Researcher: The surface this minibinder covers combines hydrophobic strand and helix residues with charged and polar neighbours. It belongs to a BPL/LPL catalytic domain-containing protein from Verrucomicrobiota.

The target sequence is: MSPAEHPDRLDHEKLRSALSGLTIGNHVVVLEETTSTNDVVAQLAPARTEGLVVFAERQTAGRGQYGRRWESLAHNGLWLSVLLRPRISVAESSKLTDLLAQTIAVTVAQVTGAAASIKQPNDVLLGGRKIAGVLVEMRVEANGGYCAIAGMGVNVNHGIDDFADELRATAGSIAMFVGRPVDRHAFAIALLRQLDAAYREFSESSATRATS

The starting binder is: MKTRRERSKEFIKRIKEFSKRMVEIGKFLASPGGKDPKKRKEAEKEFKELKKYFDKYIEEFQQ

Predicted starting complex, target first:
Amino acid sequence: MSPAEHPDRLDHEKLRSALSGLTIGNHVVVLEETTSTNDVVAQLAPARTEGLVVFAERQTAGRGQYGRRWESLAHNGLWLSVLLRPRISVAESSKLTDLLAQTIAVTVAQVTGAAASIKQPNDVLLGGRKIAGVLVEMRVEANGGYCAIAGMGVNVNHGIDDFADELRATAGSIAMFVGRPVDRHAFAIALLRQLDAAYREFSESSATRATS
Amino acid sequence: MKTRRERSKEFIKRIKEFSKRMVEIGKFLASPGGKDPKKRKEAEKEFKELKKYFDKYIEEFQQ
């Protein structure tokens, strides 16, 4: 096995170590390729608690909102899904979409200082260009309860030529906006730490409403 | 010698197989057959053993 095919390849040990003690990232899987990380999380969910994270360097059938495709080329982006088991109904899944989009925007500011905006319901923009998308899929489990599969796609280091021609007017990356490469490990770690904190607050708010 | 892509494809195939069996056990436990205490205990033992093997497989994949 060649050790150096891509120097910034996502490293399971770096990711898991940095997330030690958190709910989000209590288990991390990194794949070179899959159809969609949402599907991998769905397959693993029967054997895992909430907080499982699956990354893939490349997706061959990445999904966007409304049945659209999400372009998921290797090594420049972050394509990940998180297993959650929130105490909400399927009808409330948009609250998770909001949580994830806000989490990405906050993380962009934290890591780069750049102010991202959210185009409802699920697009994160920098300088008017889409740099991230969110897809939450709710699944019924064997016990009759639900899990939420929180998919996120982040265009981290793309140059304009990395996008298909039809996307070049509307898509961008964090690196394009800030004018320098962004460390994908550092961004992924910050994202998941921010998600852990935001999800904890979300869960506390949901529990309070359930008791009132 | 397997490439990273080939290892990922093999991983996906294996987790599908394990997931299918775990779902089958879960359905059995929810069925009338799962109310028999002896059969229930046997199924819960199989699920626990399968989960342990699956956990080890995932850990080894990432080594």

How do they meet?

Modeller: All structures and binding effects here are computed, not measured. The binder's first helix lays Phe11, Ile12 and Ile15 across target Val29, Leu31, Val40 and Leu44. Its second adds Phe54, Ile58 and Phe61. Each variant is compared with the template, the best design so far.

Researcher: What does Phe11Tyr do?

Modeller: It is predicted to be very damaging. Both rings rest against target Val29 and Leu31, so the contacts don't explain the loss. A hydroxyl may be costly near that greasy patch, at least in this template.

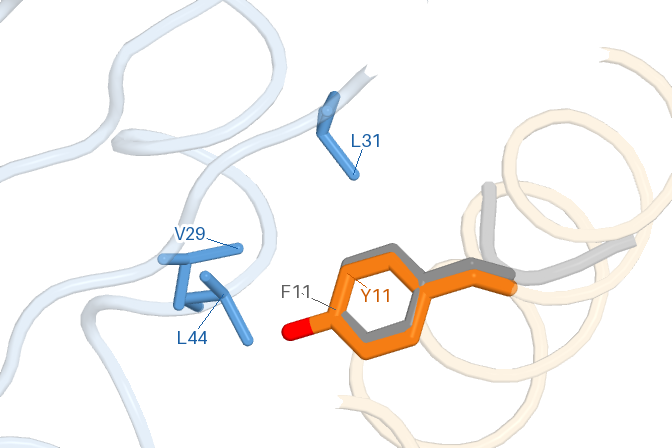
Binder edit Phe11Tyr, with the old side chain gray, the new one orange, and target Val29, Leu31 and Leu44 blue. Each close-up shows one of several predicted models, with close polar atoms joined by dashes; a bond that most other predictions lack is treated as absent in the text.

Researcher: And Ser8Asn + Phe11Tyr + Phe47Tyr + Phe61Glu?

Modeller: Predicted affinity is far lower, and the binder cannot be placed reliably. In the template, binder Ser8, Phe11 and Phe61 all touch target Leu31, while binder Phe47 grazes target Pro46. Added polarity around that leucine could hurt, but Phe11Tyr alone might suffice.

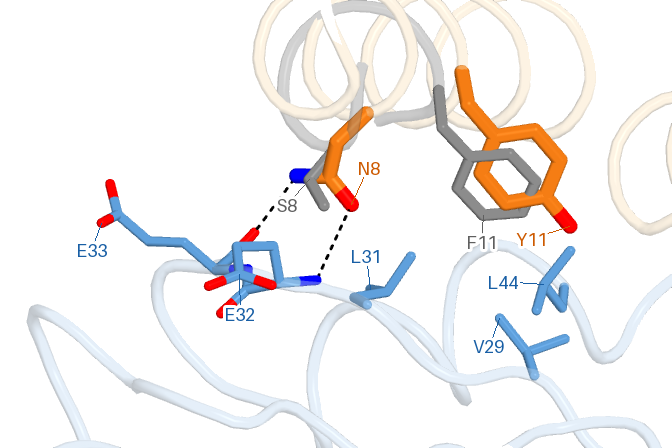
Ser8Asn + Phe11Tyr beside target Val29, Leu31 and Glu32.

Researcher: What about Ser8Tyr alone?

Modeller: It is predicted to bind much worse. The small serine fits against target Leu31 and hydrogen-bonds to the backbone of target Glu32. Tyrosine is probably too bulky there, though the variant has no dependable placement to show it.

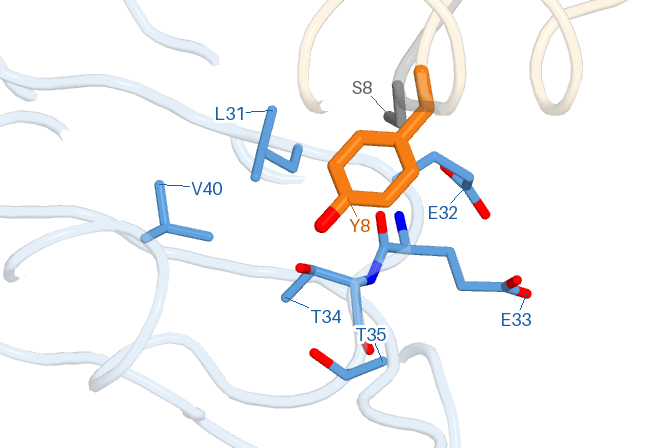
Ser8Tyr laid onto the template's pose, near target Leu31, Glu32 and Thr34.

Researcher: How does Phe11Leu + Lys16Gln + Ser19Ala + Phe47Tyr fare?

Modeller: It is a far poorer predicted binder, and its new contacts are uncertain. Binder Lys16 and Ser19 normally lean on target Gln43, with the serine hydrogen-bonding to its side chain and backbone. Alanine lacks that hydroxyl, which is one possible cause among four edits.

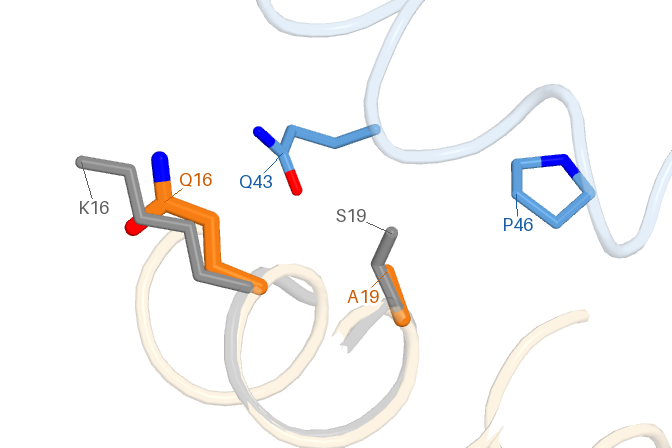
Lys16Gln + Ser19Ala laid onto the template's pose, by target Gln43 and Pro46.

Researcher: What happens with Ala30Lys?

Modeller: It is predicted to be tolerated, with binding about level. The alanine, late in the first helix, has no lasting partner, while the longer lysine reaches Asn143 in a target loop. That contact brings no clear gain, so the template stays.

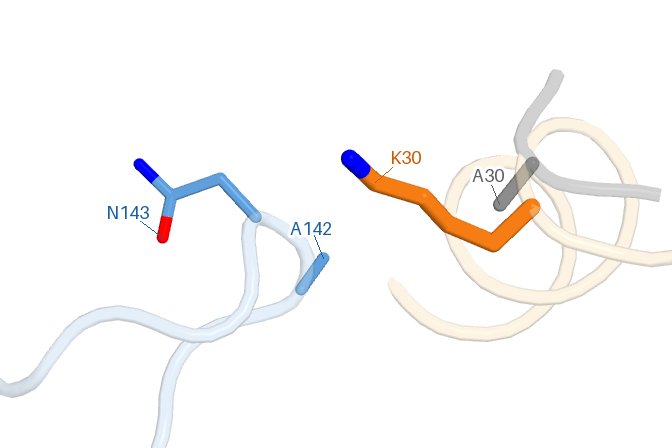
Ala30Lys next to target Ala142 and Asn143.

Researcher: And Arg4Tyr + Ile15Val + Asp55Glu + Phe61Tyr?

Modeller: The set is predicted to impair binding severely, leaving no trustworthy arrangement. In the template, binder Arg4 meets target Arg9 and Glu32, binder Ile15 meets target Gln43 and Leu44, and binder Asp55 forms a salt bridge with target Arg48. Changed side-chain lengths could upset these fits, as could a hydroxyl near target Leu31.

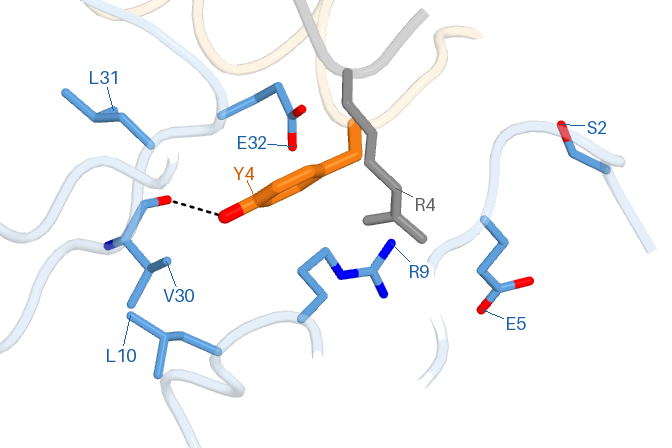
Arg4Tyr among target Glu5, Arg9 and Glu32.

Researcher: What of Arg4Ala + Lys9Arg + Phe11Val + Lys16Arg?

Modeller: Predicted affinity is about unchanged, and the edits are not kept. Binder Ala4 removes a positive charge near target Arg9, the binder's new Arg9 pairs with target Glu33, and its Gln62 gains a hydrogen bond to the backbone of target Val30. Meanwhile, binder Val11 and Arg16 only brush the target, and some packing elsewhere is lost. Gains and losses may cancel.

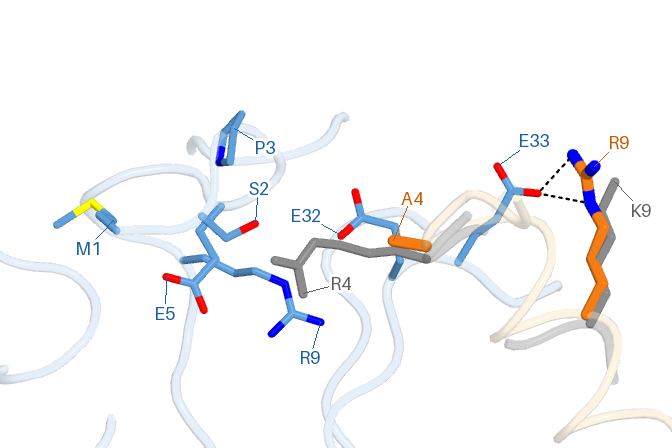
Arg4Ala + Lys9Arg with target Arg9, Glu32 and Glu33.

Researcher: How about Arg4Asp + Lys16Leu + Ser19Val + Phe61Arg?

Modeller: This variant is predicted to bind far worse, and its position on the target is unresolved. Aspartate might suit target Arg9, but it also neighbours the acidic target Glu32. Valine cannot reproduce the serine's bonds to target Gln43, and arginine puts charge where phenylalanine covers target Leu31. Any of these could contribute.

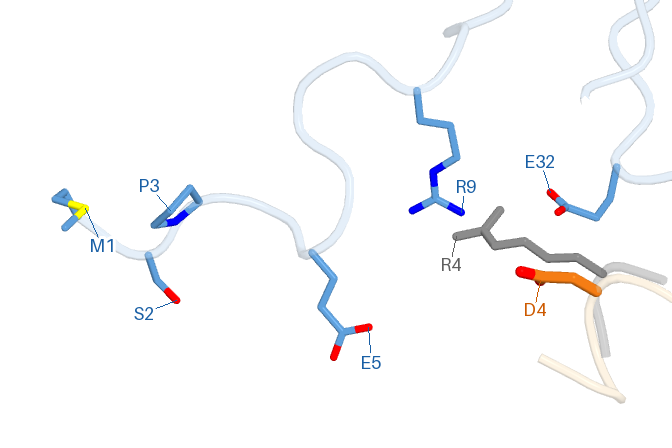
Arg4Asp near target Glu5, Arg9 and Glu32.

Researcher: What does Met22Phe + Phe54Leu + Gln62Asn give?

Modeller: A better predicted binder, which becomes the template. Binder Phe22 covers target Pro46 and Ala47 as methionine does, perhaps more snugly with its rigid ring. Binder Leu54 keeps target Leu44 but releases Ala47. The shorter binder Asn62 retains hydrogen bonds to target His12 and the Val28 backbone, and binder Ile15 now reaches target Val40. No single edit can take the credit.

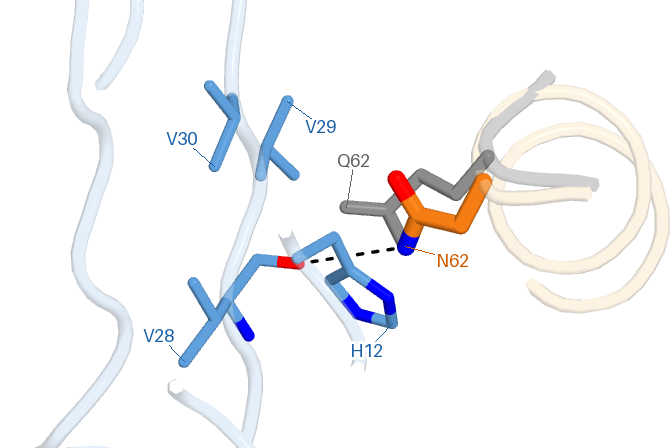
Gln62Asn beside target His12 and Val28.

Researcher: And Gly26Leu?

Modeller: Predicted affinity is higher, so it is carried forward. Glycine scarcely reaches target Ala142, whereas leucine settles against both that residue and target Pro46. It plausibly fills a hydrophobic gap and steadies the first helix. Binder Ser19 also recovers a hydrogen bond to target Gln43.

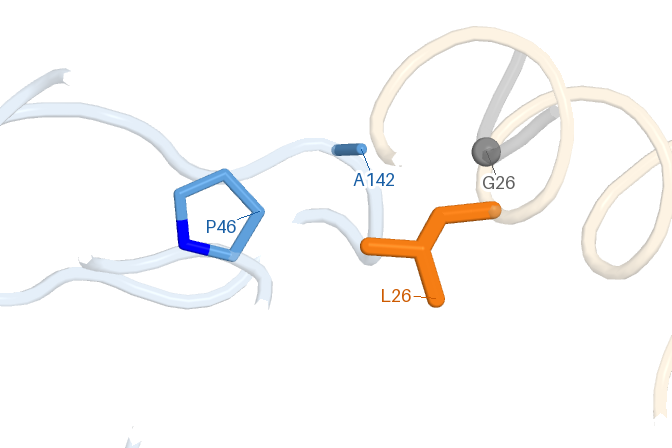
Gly26Leu with target Pro46 and Ala142.

Researcher: What about Arg5Val + Phe11Tyr + Ala30Lys + Ile58Asp?

Modeller: Together they are predicted to be advantageous, and all enter the template. Binder Asp58 keeps the isoleucine's contact with target His27, adding a hydrogen bond to it and a salt bridge to target Arg48, which binder Leu54 now touches. Binder Val5 lies against target Glu32 and Glu33, giving up a salt bridge to the latter but removing a like charge near target Arg58. Binder Lys30 bonds to the backbone of target Asn143, while binder Asn62 loses its backbone bond.

Binder Tyr11 still sits on target Val29 and Leu31. Given its earlier result, it may be offset by the other edits or better accommodated in this template.

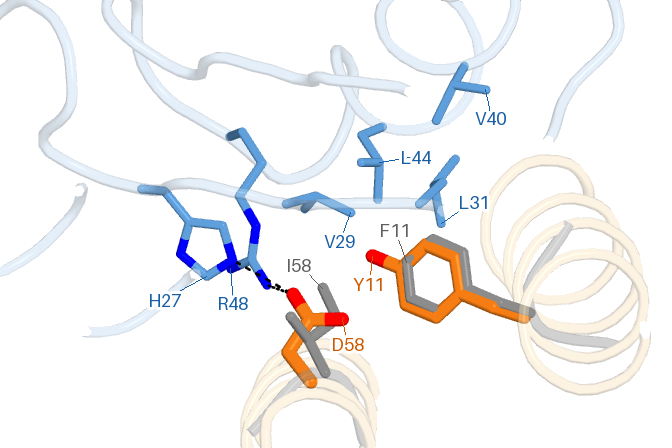
Phe11Tyr + Ile58Asp with target His27, Val29, Leu31 and Arg48.

Researcher: How does Arg4Asn + Ser19Asn + Leu26Ile + Asp55Gln compare?

Modeller: It is predicted to be strongly damaging. Binder Asn19 touches target Gln43 without the serine's hydrogen bonds, neutral binder Gln55 loses the bridge to target Arg48, and binder Ile26 trades target Pro46 for Asn143. These losses seem to outweigh any relief from removing the binder's charge beside target Arg9.

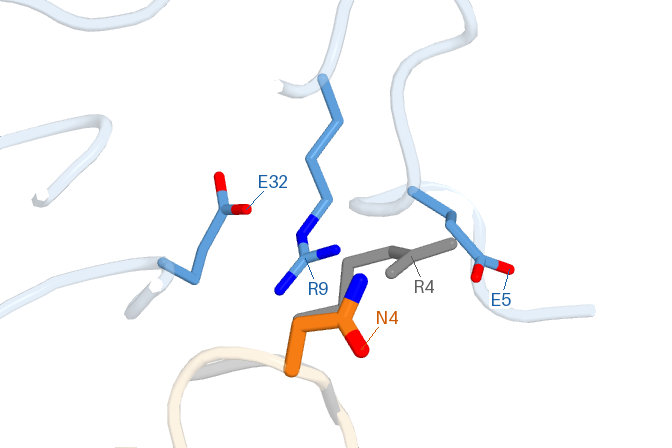
Arg4Asn by target Glu5, Arg9 and Glu32.

Researcher: And Lys56Ala?

Modeller: Predicted binding stays about the same, so the template stands. Neither residue at this second-helix position engages the target consistently.

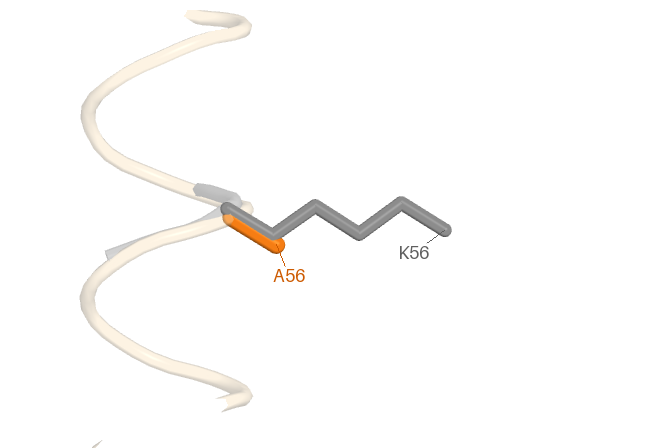
Lys56Ala, with no target residue close enough to draw.

Researcher: What does Arg7Lys do?

Modeller: It is predicted to be neutral and is not adopted. This first-helix position keeps its positive charge and has no stable target partner either way.

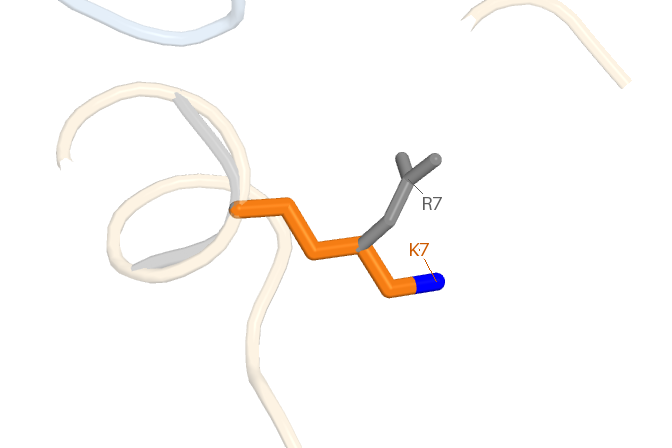
Arg7Lys, with no target residue within drawing range.

Researcher: And Val5Ile?

Modeller: It is predicted to bind about as well as the template, which is retained. Both side chains rest on target Glu32 and Glu33, so the extra carbon apparently adds little.

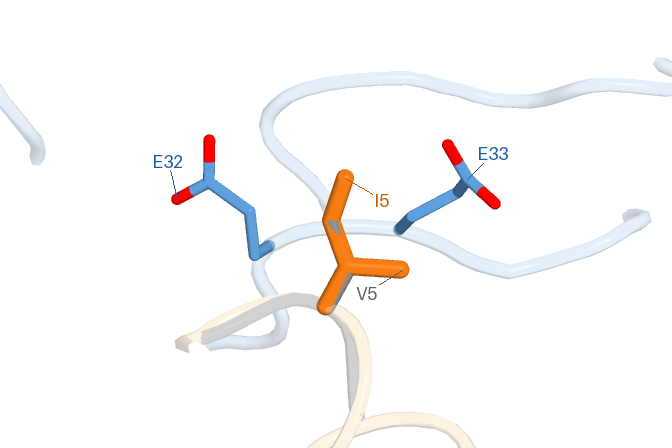
Val5Ile against target Glu32 and Glu33.

Researcher: Which design is best overall?

Modeller: The one carrying Arg5Val + Phe11Tyr + Met22Phe + Gly26Leu + Ala30Lys + Phe54Leu + Ile58Asp + Gln62Asn. It is predicted to bind far better than the start, with a confidently modelled interface.

Its sequence is: MKTRVERSKEYIKRIKEFSKRFVEILKFLKSPGGKDPKKRKEAEKEFKELKKYLDKYDEEFNQ

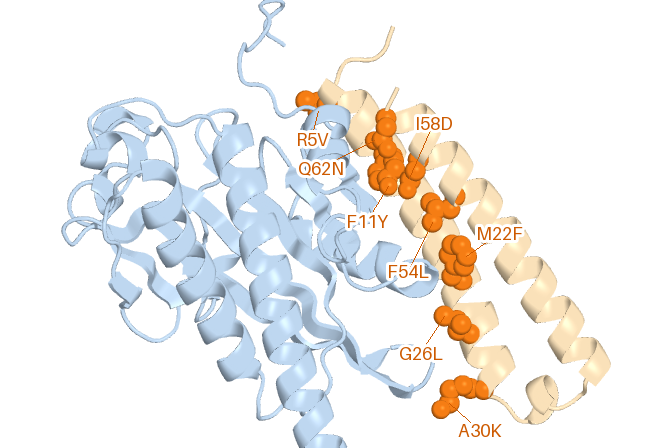
The final complex, with the target pale blue, the binder pale orange and side chains that differ from the start as orange spheres.

Researcher: So what does this target want from a binder?

Modeller: The predictions favor hydrophobic side chains at binder positions 12, 15, 54 and 61 over target Leu31 and Leu44, extended by positions 22 and 26 toward target Pro46, Ala47 and Ala142. Binder Leu26 is the only gain isolated by a single edit. Binder position 11 holds an aromatic ring in the best design, although tyrosine alone is predicted to be damaging and valine is tolerated in one combination.

Around that core, they favor small serines at binder positions 8 and 19, bonding to target Glu32 and Gln43, and aspartates at 55 and 58 facing target Arg48. An amide at binder position 62 suits target His12. Much of this rests on grouped edits. The predictions argue against bulk at binder position 8 and, less directly, against charge at 61 or losing the polar bonds at 19 and 55.